# Shaping a nanobody against a Polynucleobacter DUF4936 protein

Target, a DUF4936 domain-containing protein from Polynucleobacter: MNLYVYYKFLVDELPGVSSVVQRVQEQLAKEFPGLEFDLLKRPNKDDAGRETWMEIYILSDAVLPQFRLRLDQLALEEGLPHPRLNELFVPIDS

Starting nanobody (VHH): EVQLVESGGGLVQPGGSLRLSCAASGFTEDDLFMSWVRQAPGKGLEWVATILISAGLADYVDSVKGRFTISRDNAKKSLYLQMNSLRAEDTAVYYCAKLDGKTEAFDSRGQGTLVTVSS

Here is the predicted structure of the unmutated complex.
Amino acid sequence: MNLYVYYKFLVDELPGVSSVVQRVQEQLAKEFPGLEFDLLKRPNKDDAGRETWMEIYILSDAVLPQFRLRLDQLALEEGLPHPRLNELFVPIDS
Amino acid sequence: EVQLVESGGGLVQPGGSLRLSCAASGFTEDDLFMSWVRQAPGKGLEWVATILISAGLADYVDSVKGRFTISRDNAKKSLYLQMNSLRAEDTAVYYCAKLDGKTEAFDSRGQGTLVTVSS
């Protein structure tokens, strides 16, 4: 199961978000063995000057409900940009 | 040593409601997640809902979203499933359960409580 979480924000108004996301991702990797993750962004800002960031998580279907709840809790506690939009994908051959 | 006991099942007509309860002795904050799973006659175990105990955040299988609500009472060490707008396809034995992170299976569950939805 591939979970994609993305959001738009003005980076100048929320400095240090990359460090916060890194801490959150490292904590989740400890709690969910075998988690694969990444953090990407679109190459260009939108017309409002916002960046678009994407967090990527790859994990089994069985733990996905627990992972989503824990990620949502940590994102709220750490004040990550919102709204956080998410999309679920599976490999084509699944 | 965690003991899980489900109750509140019964016979109900389509469109009816039931509230299931789970008493969990030995329940602690180390058990961050609790779930409801169900097994229809002749079928495998289906995940229904999960709650993050500390925060009360919850998620559901799509077929029950908007109809079922999972909740907890940490002081009573109890888990609940409010089931509204019941359908025949909700007929199953319902279990409260904990997912084992290593096996990725609901190995810890009670004896279950039967819910029958029939006219």

Numbering is sequential along each chain. The target site comprises helical residues Glu31, Ala62, Val63, Pro65, Gln66, Leu69, Arg70 and Gln73, with loop residues Phe32 and Pro33. The nanobody meets it with all three binding loops (CDRs) and framework Trp47.

All structures and binding effects here are computed, and none is measured. Each step mutates the binder that is currently the running best.

## 1. p.Thr50Arg, p.Ile51Val and p.Leu99Arg

In CDR2, Thr50 rests on target Leu69, which Ile51 only grazes. CDR3 Leu99 lies against target Val63 and Gln66. Checked in silico, the trio looks like a large downgrade. No reliable pose emerges; two long, charged arginines may crowd the interface.

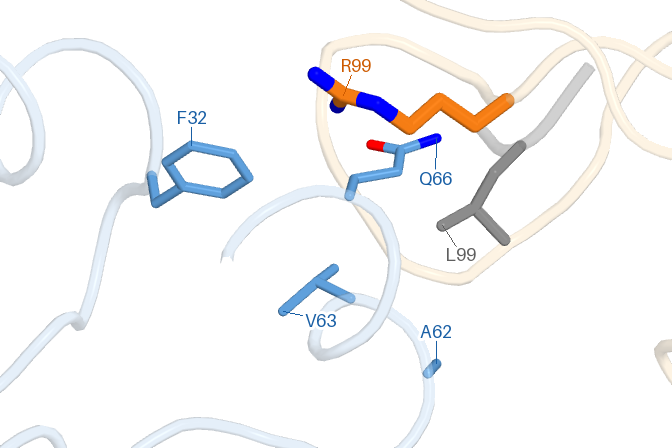
The p.Leu99Arg variant is overlaid on the earlier pose, with the old side chain gray, the new one orange, and target Phe32, Ala62, Val63 and Gln66 blue. The close-ups each come from a single predicted structure, whose polar contacts are dashed; the text follows the consensus of the predictions, so the two can differ.

## 2. p.Lys102Ala

CDR3 Lys102 has no lasting target contact. Taken on its own, p.Lys102Ala appears binding-neutral in the model and is not kept. Alanine finds no partner either, so there is probably little to lose.

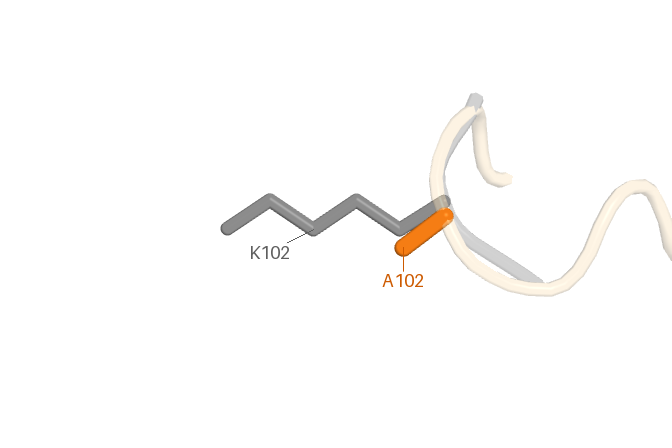
The p.Lys102Ala mutation is shown with no target residue close enough to draw.

## 3. p.Leu99Val

Binder Leu99 touches target Val63 and Gln66. Adding p.Leu99Val is predicted to make binding weaker. The pose becomes uncertain. Valine is still nonpolar, but its branching next to the backbone may fit poorly.

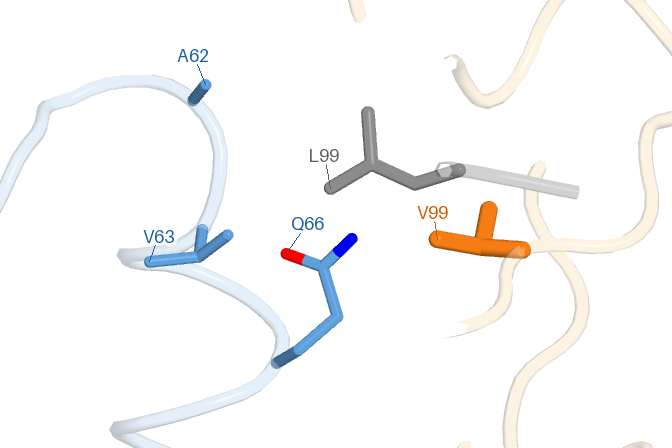
The p.Leu99Val mutation is shown with target Ala62, Val63 and Gln66.

## 4. p.Leu52Glu, p.Ala58Met and p.Leu99Asp

In CDR2, Leu52 covers target Leu69 and Gln73, and Ala58 brushes that leucine. Binder Leu99 meets target Val63 and Gln66. In silico, this set looks like a large downgrade. The binder cannot be placed reliably, plausibly because burying two carboxylates is costly.

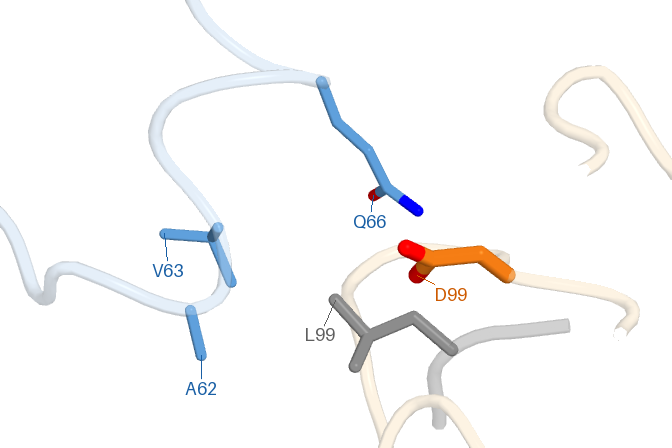
The p.Leu99Asp variant is overlaid on the earlier pose beside target Ala62, Val63 and Gln66.

## 5. p.Phe33Arg

CDR1 Phe33 sits against target Phe32 and Gln66. By itself, p.Phe33Arg appears to strongly disfavor modelled binding. No convincing complex results. A flexible cation is probably a poor substitute for one aromatic ring meeting another.

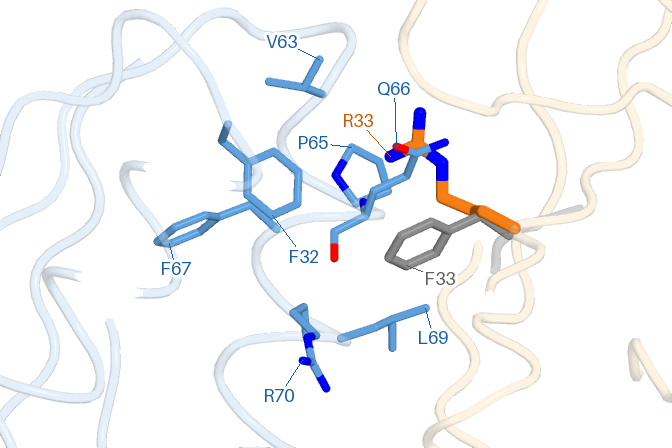
The p.Phe33Arg variant is overlaid on the earlier pose near target Phe32, Gln66, Leu69 and Arg70.

## 6. p.Leu52Tyr

Binder Leu52 lies across target Leu69 and Gln73, one helical turn apart. Adding p.Leu52Tyr is expected to make binding much weaker. The pose is unresolved; the ring may be too bulky for this spot.

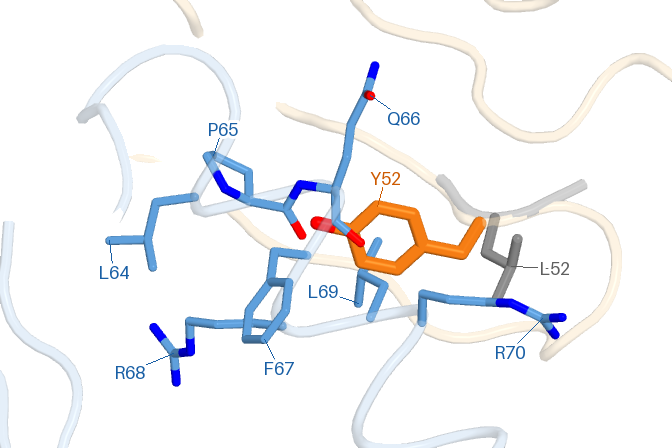
The p.Leu52Tyr variant is overlaid on the earlier pose along target Leu64 through Arg70.

## 7. p.Phe33Asp

Aspartate replaces the binder ring that contacts target Phe32 and Gln66. Checked in silico, it looks like a large downgrade, with no dependable pose. Both charges fare badly here, suggesting that the lost nonpolar surface is what matters.

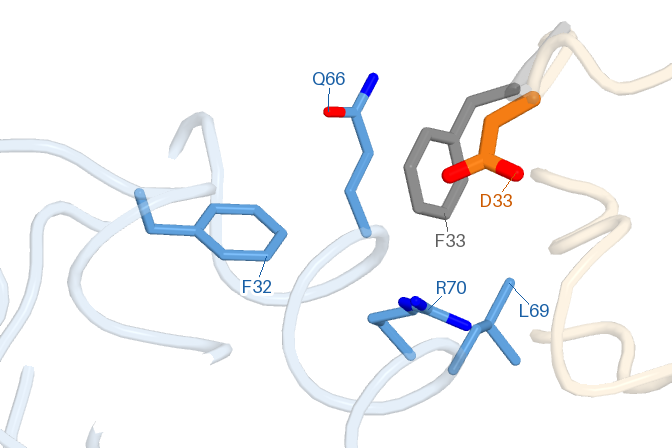
The p.Phe33Asp variant is overlaid on the earlier pose near target Phe32, Gln66, Leu69 and Arg70.

## 8. p.Gly101Leu

CDR3 Gly101 has no side chain and no persistent target contact. Taken on its own, p.Gly101Leu appears to favor predicted binding and joins the running best.

Leucine reaches target Phe32, Val63 and Gln66, likely shielding a largely nonpolar patch from water. Binder Thr50 also settles against target Gln66, and binder Ser54 gains a hydrogen bond to target Gln73.

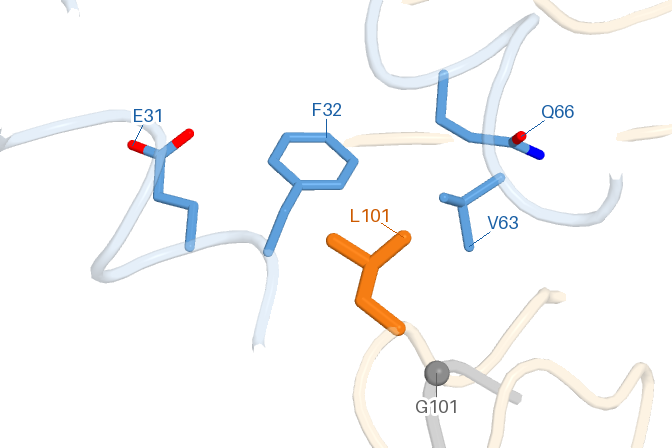
The p.Gly101Leu mutation is shown with target Glu31, Phe32, Val63 and Gln66.

## 9. p.Leu52His

Binder Leu52 contacts target Leu69 and Gln73. Adding p.Leu52His should make computed binding much weaker.

Histidine touches and hydrogen-bonds to target Gln73 but gives up Leu69. The new contacts of binder Thr50 and Ser54 vanish, as does that of binder Ala55 with target Gln73. One hydrogen bond apparently cannot repay the lost fit.

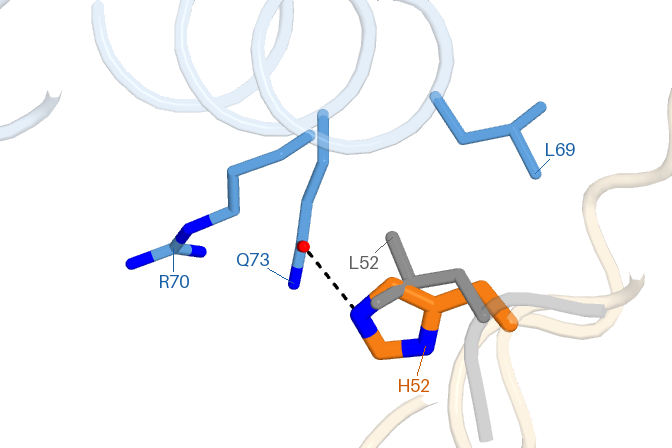
The p.Leu52His mutation is shown with target Leu69, Arg70 and Gln73.

## 10. p.Phe106Tyr

CDR3 Phe106 makes no consistent target contact, and tyrosine adds just a hydroxyl. Checked in silico, this looks like an upgrade and is carried forward.

Tyrosine only skims target Gln66, but binder Ser35 gains a hydrogen bond to that glutamine, while binder Ala55 eases off target Gln73. The benefit may come from better polar surroundings for the target's Gln66 amide.

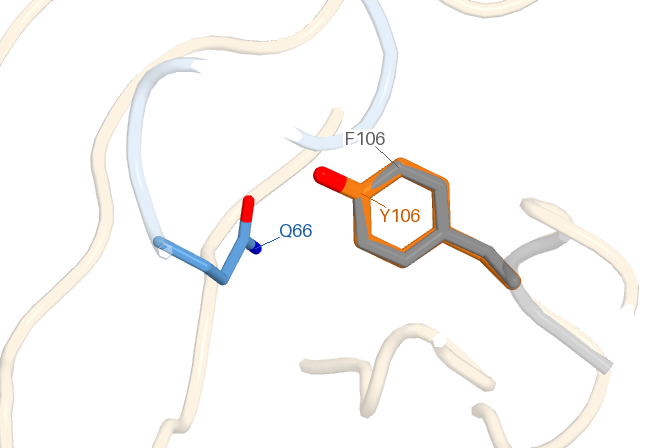
The p.Phe106Tyr mutation is shown with target Gln66.

## 11. p.Glu104Gly

CDR3 Glu104 hydrogen-bonds to target Ser60 and leans on target Val63. Alone, p.Glu104Gly appears to disfavor modelled binding.

Glycine scarcely reaches target Ala62 and Val63. Binder Thr50 gains a hydrogen bond to target Gln66, and binder Ala55 and Lys102 meet target Gln73 and Pro33, respectively. In this background, those gains seem not to replace the glutamate's contacts.

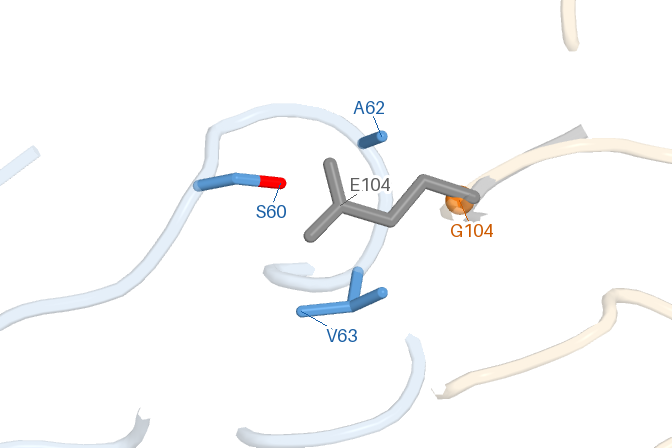
The p.Glu104Gly mutation is shown with target Ser60, Ala62 and Val63.

## 12. p.Ala55Val

CDR2 Ala55 lightly touches target Gln73. Adding p.Ala55Val should leave predicted binding about the same, so alanine stays. Valine makes fuller contact with the glutamine, but covering more of this polar residue probably earns little.

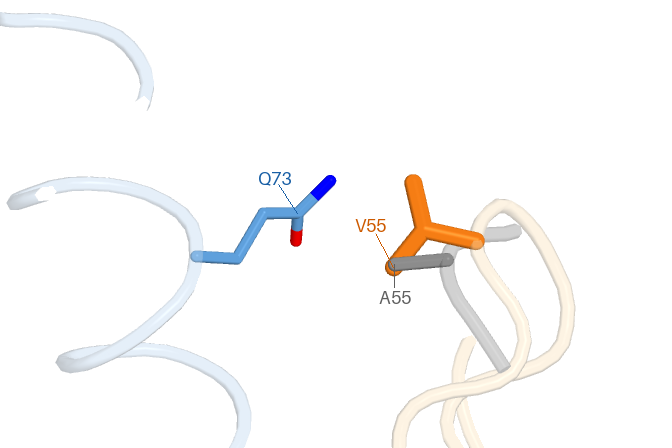
The p.Ala55Val mutation is shown with target Gln73.

## 13. p.Ile51Val, p.Ser54Asp and p.Glu104Ala

Binder Ile51 grazes target Leu69, binder Ser54 hydrogen-bonds to target Gln73, and binder Glu104 engages target Ser60 and Val63. In silico, the combination looks like a downgrade.

Valine loses contact, while aspartate and alanine keep only glancing ones. Binder Tyr106 replaces Ser35 as hydrogen-bond partner to target Gln66. The lost bonds at positions 54 and 104 may contribute, but their effects cannot be separated.

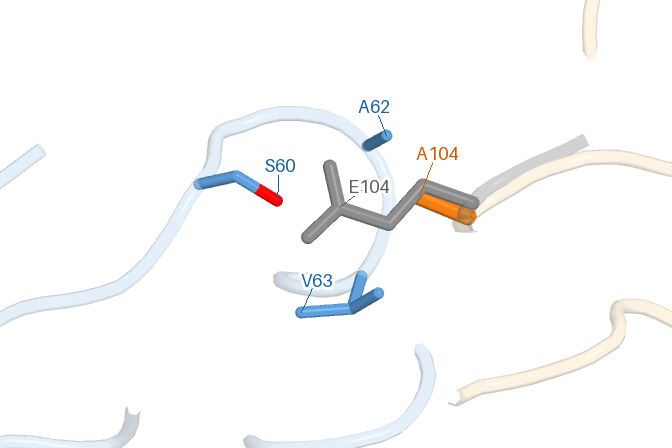
The p.Glu104Ala mutation is shown with target Ser60, Ala62 and Val63.

## 14. p.Lys102Ala

Binder Lys102 now brushes target Pro33. On its own, p.Lys102Ala again appears neutral for computed binding and is set aside. Alanine keeps that faint contact, and binder Thr50 takes over Ser35's hydrogen bond to target Gln66. The lysine's charge seems dispensable.

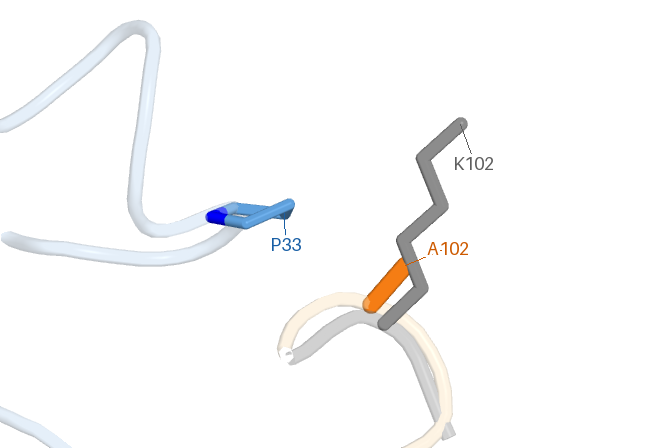
The p.Lys102Ala mutation is shown with target Pro33.

## 15. p.Glu104Ile

Binder Glu104 spans target Ser60 and Val63. Adding p.Glu104Ile is predicted to weaken binding.

Isoleucine retains target Val63, but its side chain cannot hydrogen-bond. Binder Ser35 and Leu99 lose their hold on target Gln66, although binder Ala55 regains target Gln73. Nonpolar contact alone seems an incomplete substitute here.

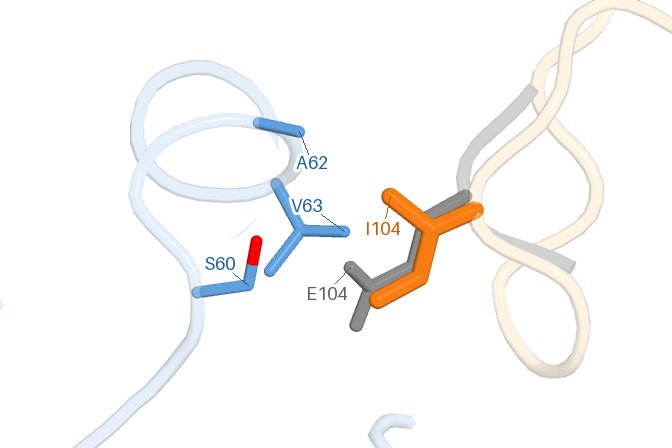
The p.Glu104Ile mutation is shown with target Ser60, Ala62 and Val63.

## 16. p.Thr50Tyr, p.Ser54His and p.Leu99Tyr

Binder Thr50 touches target Gln66 and Leu69, binder Ser54 bonds to target Gln73, and binder Leu99 meets target Val63 and Gln66. Checked in silico, these mutations look like a large downgrade. No trustworthy pose remains, perhaps because three added rings overfill the interface.

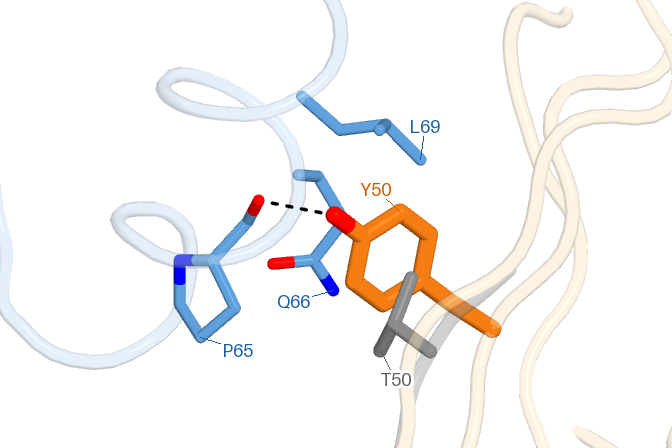
The p.Thr50Tyr mutation is shown with target Pro65, Gln66 and Leu69.

## 17. p.Leu99Asn

Binder Leu99 still rests on target Val63 and Gln66. Taken alone, p.Leu99Asn appears to strongly disfavor predicted binding. The placement is uncertain, but asparagine's roughly leucine-like shape points to polarity as the likely problem.

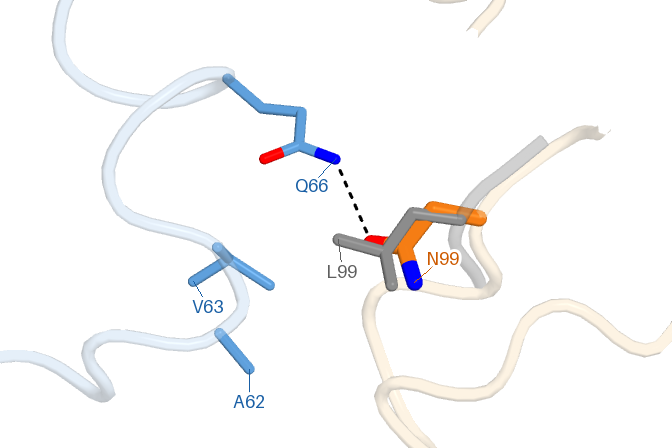
The p.Leu99Asn mutation is shown with target Ala62, Val63 and Gln66.

## 18. p.Ile53Asn, p.Leu99Ala and p.Leu101Pro

CDR2 Ile53 has no stable target partner. Both binder leucines contact target Val63 and Gln66, and Leu101 also reaches target Phe32. Adding all three mutations should make modelled binding much weaker. No clear pose emerges; replacing both leucines may remove too much contact surface or distort CDR3.

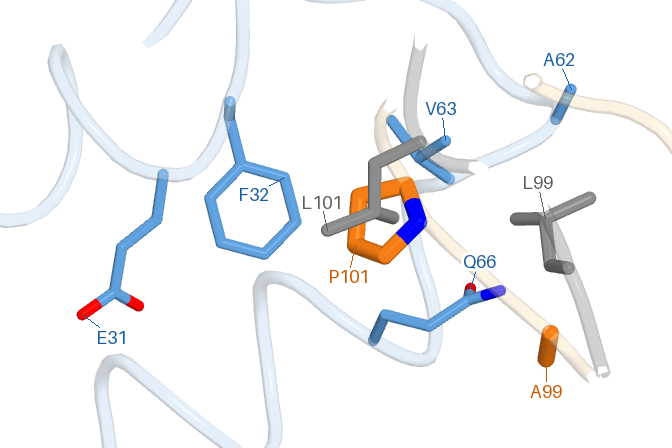
The p.Leu101Pro and p.Leu99Ala mutations are shown with target Glu31, Phe32, Ala62, Val63 and Gln66.

## 19. p.Ser54Asp, p.Leu99Pro and p.Glu104Gly

Binder Ser54 and Glu104 hydrogen-bond to target Gln73 and Ser60, respectively. Binder Glu104 and Leu99 both touch target Val63, and the leucine also meets target Gln66. Checked in silico, the trio looks like an upgrade and is kept.

Proline rests on target Gln66, aspartate has no regular contact, and glycine grazes target Ala62 and Val63. Binder Leu32 now reaches target Glu31, and binder Phe33 reaches target Leu69. Binder Thr50 leaves that leucine and replaces Ser35 in hydrogen-bonding to target Gln66, while binder Leu101 leaves target Val63.

Since p.Glu104Gly alone is predicted to hurt, context seems to matter. Rigid proline and flexible glycine may reshape CDR3 together, but no single mutation can take the credit.

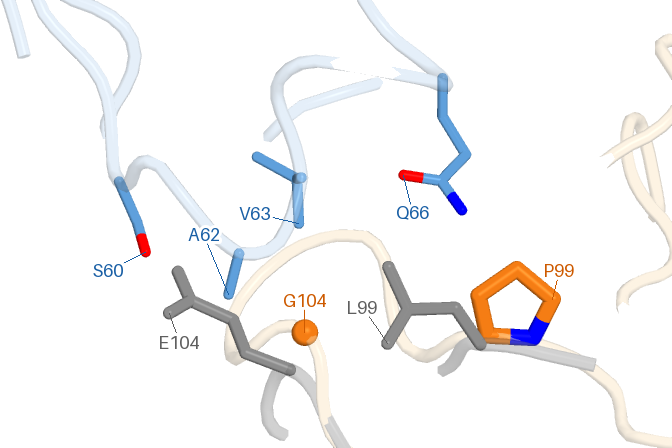
The p.Leu99Pro and p.Glu104Gly mutations are shown with target Ser60, Ala62, Val63 and Gln66.

## What this target wants

The overall best carries p.Ser54Asp, p.Leu99Pro, p.Gly101Leu, p.Glu104Gly and p.Phe106Tyr. It is predicted to be far better than the start, with moderate confidence in its interface.

Final sequence: EVQLVESGGGLVQPGGSLRLSCAASGFTEDDLFMSWVRQAPGKGLEWVATILIDAGLADYVDSVKGRFTISRDNAKKSLYLQMNSLRAEDTAVYYCAKPDLKTGAYDSRGQGTLVTVSS

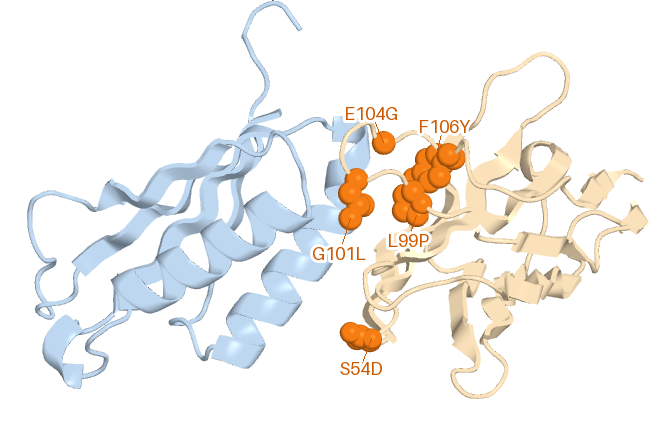
The final complex shows the target in pale blue, the binder in pale orange, and side chains differing from the start as orange spheres.

The predictions favor a binder that surrounds target Gln66 and covers nearby Phe32 and Leu69. On the binder, that means aromatic Phe33, aliphatic Leu52 and Leu101, and hydroxyl-bearing Thr50 and Tyr106 as hydrogen-bond partners for the glutamine. Binder Trp47 on target Pro65, and binder Ala55 and Leu57 on target Gln73, extend the footprint.

In CDR3, the predictions favor Leu99 with Glu104 or, better, Pro99 with Gly104 alongside CDR2 Asp54. Binder positions 55 and 102 tolerate the substitutions tried. The predictions disfavor charge at binder position 33, tyrosine or histidine at 52, valine or asparagine at 99, and replacing Glu104 in isolation.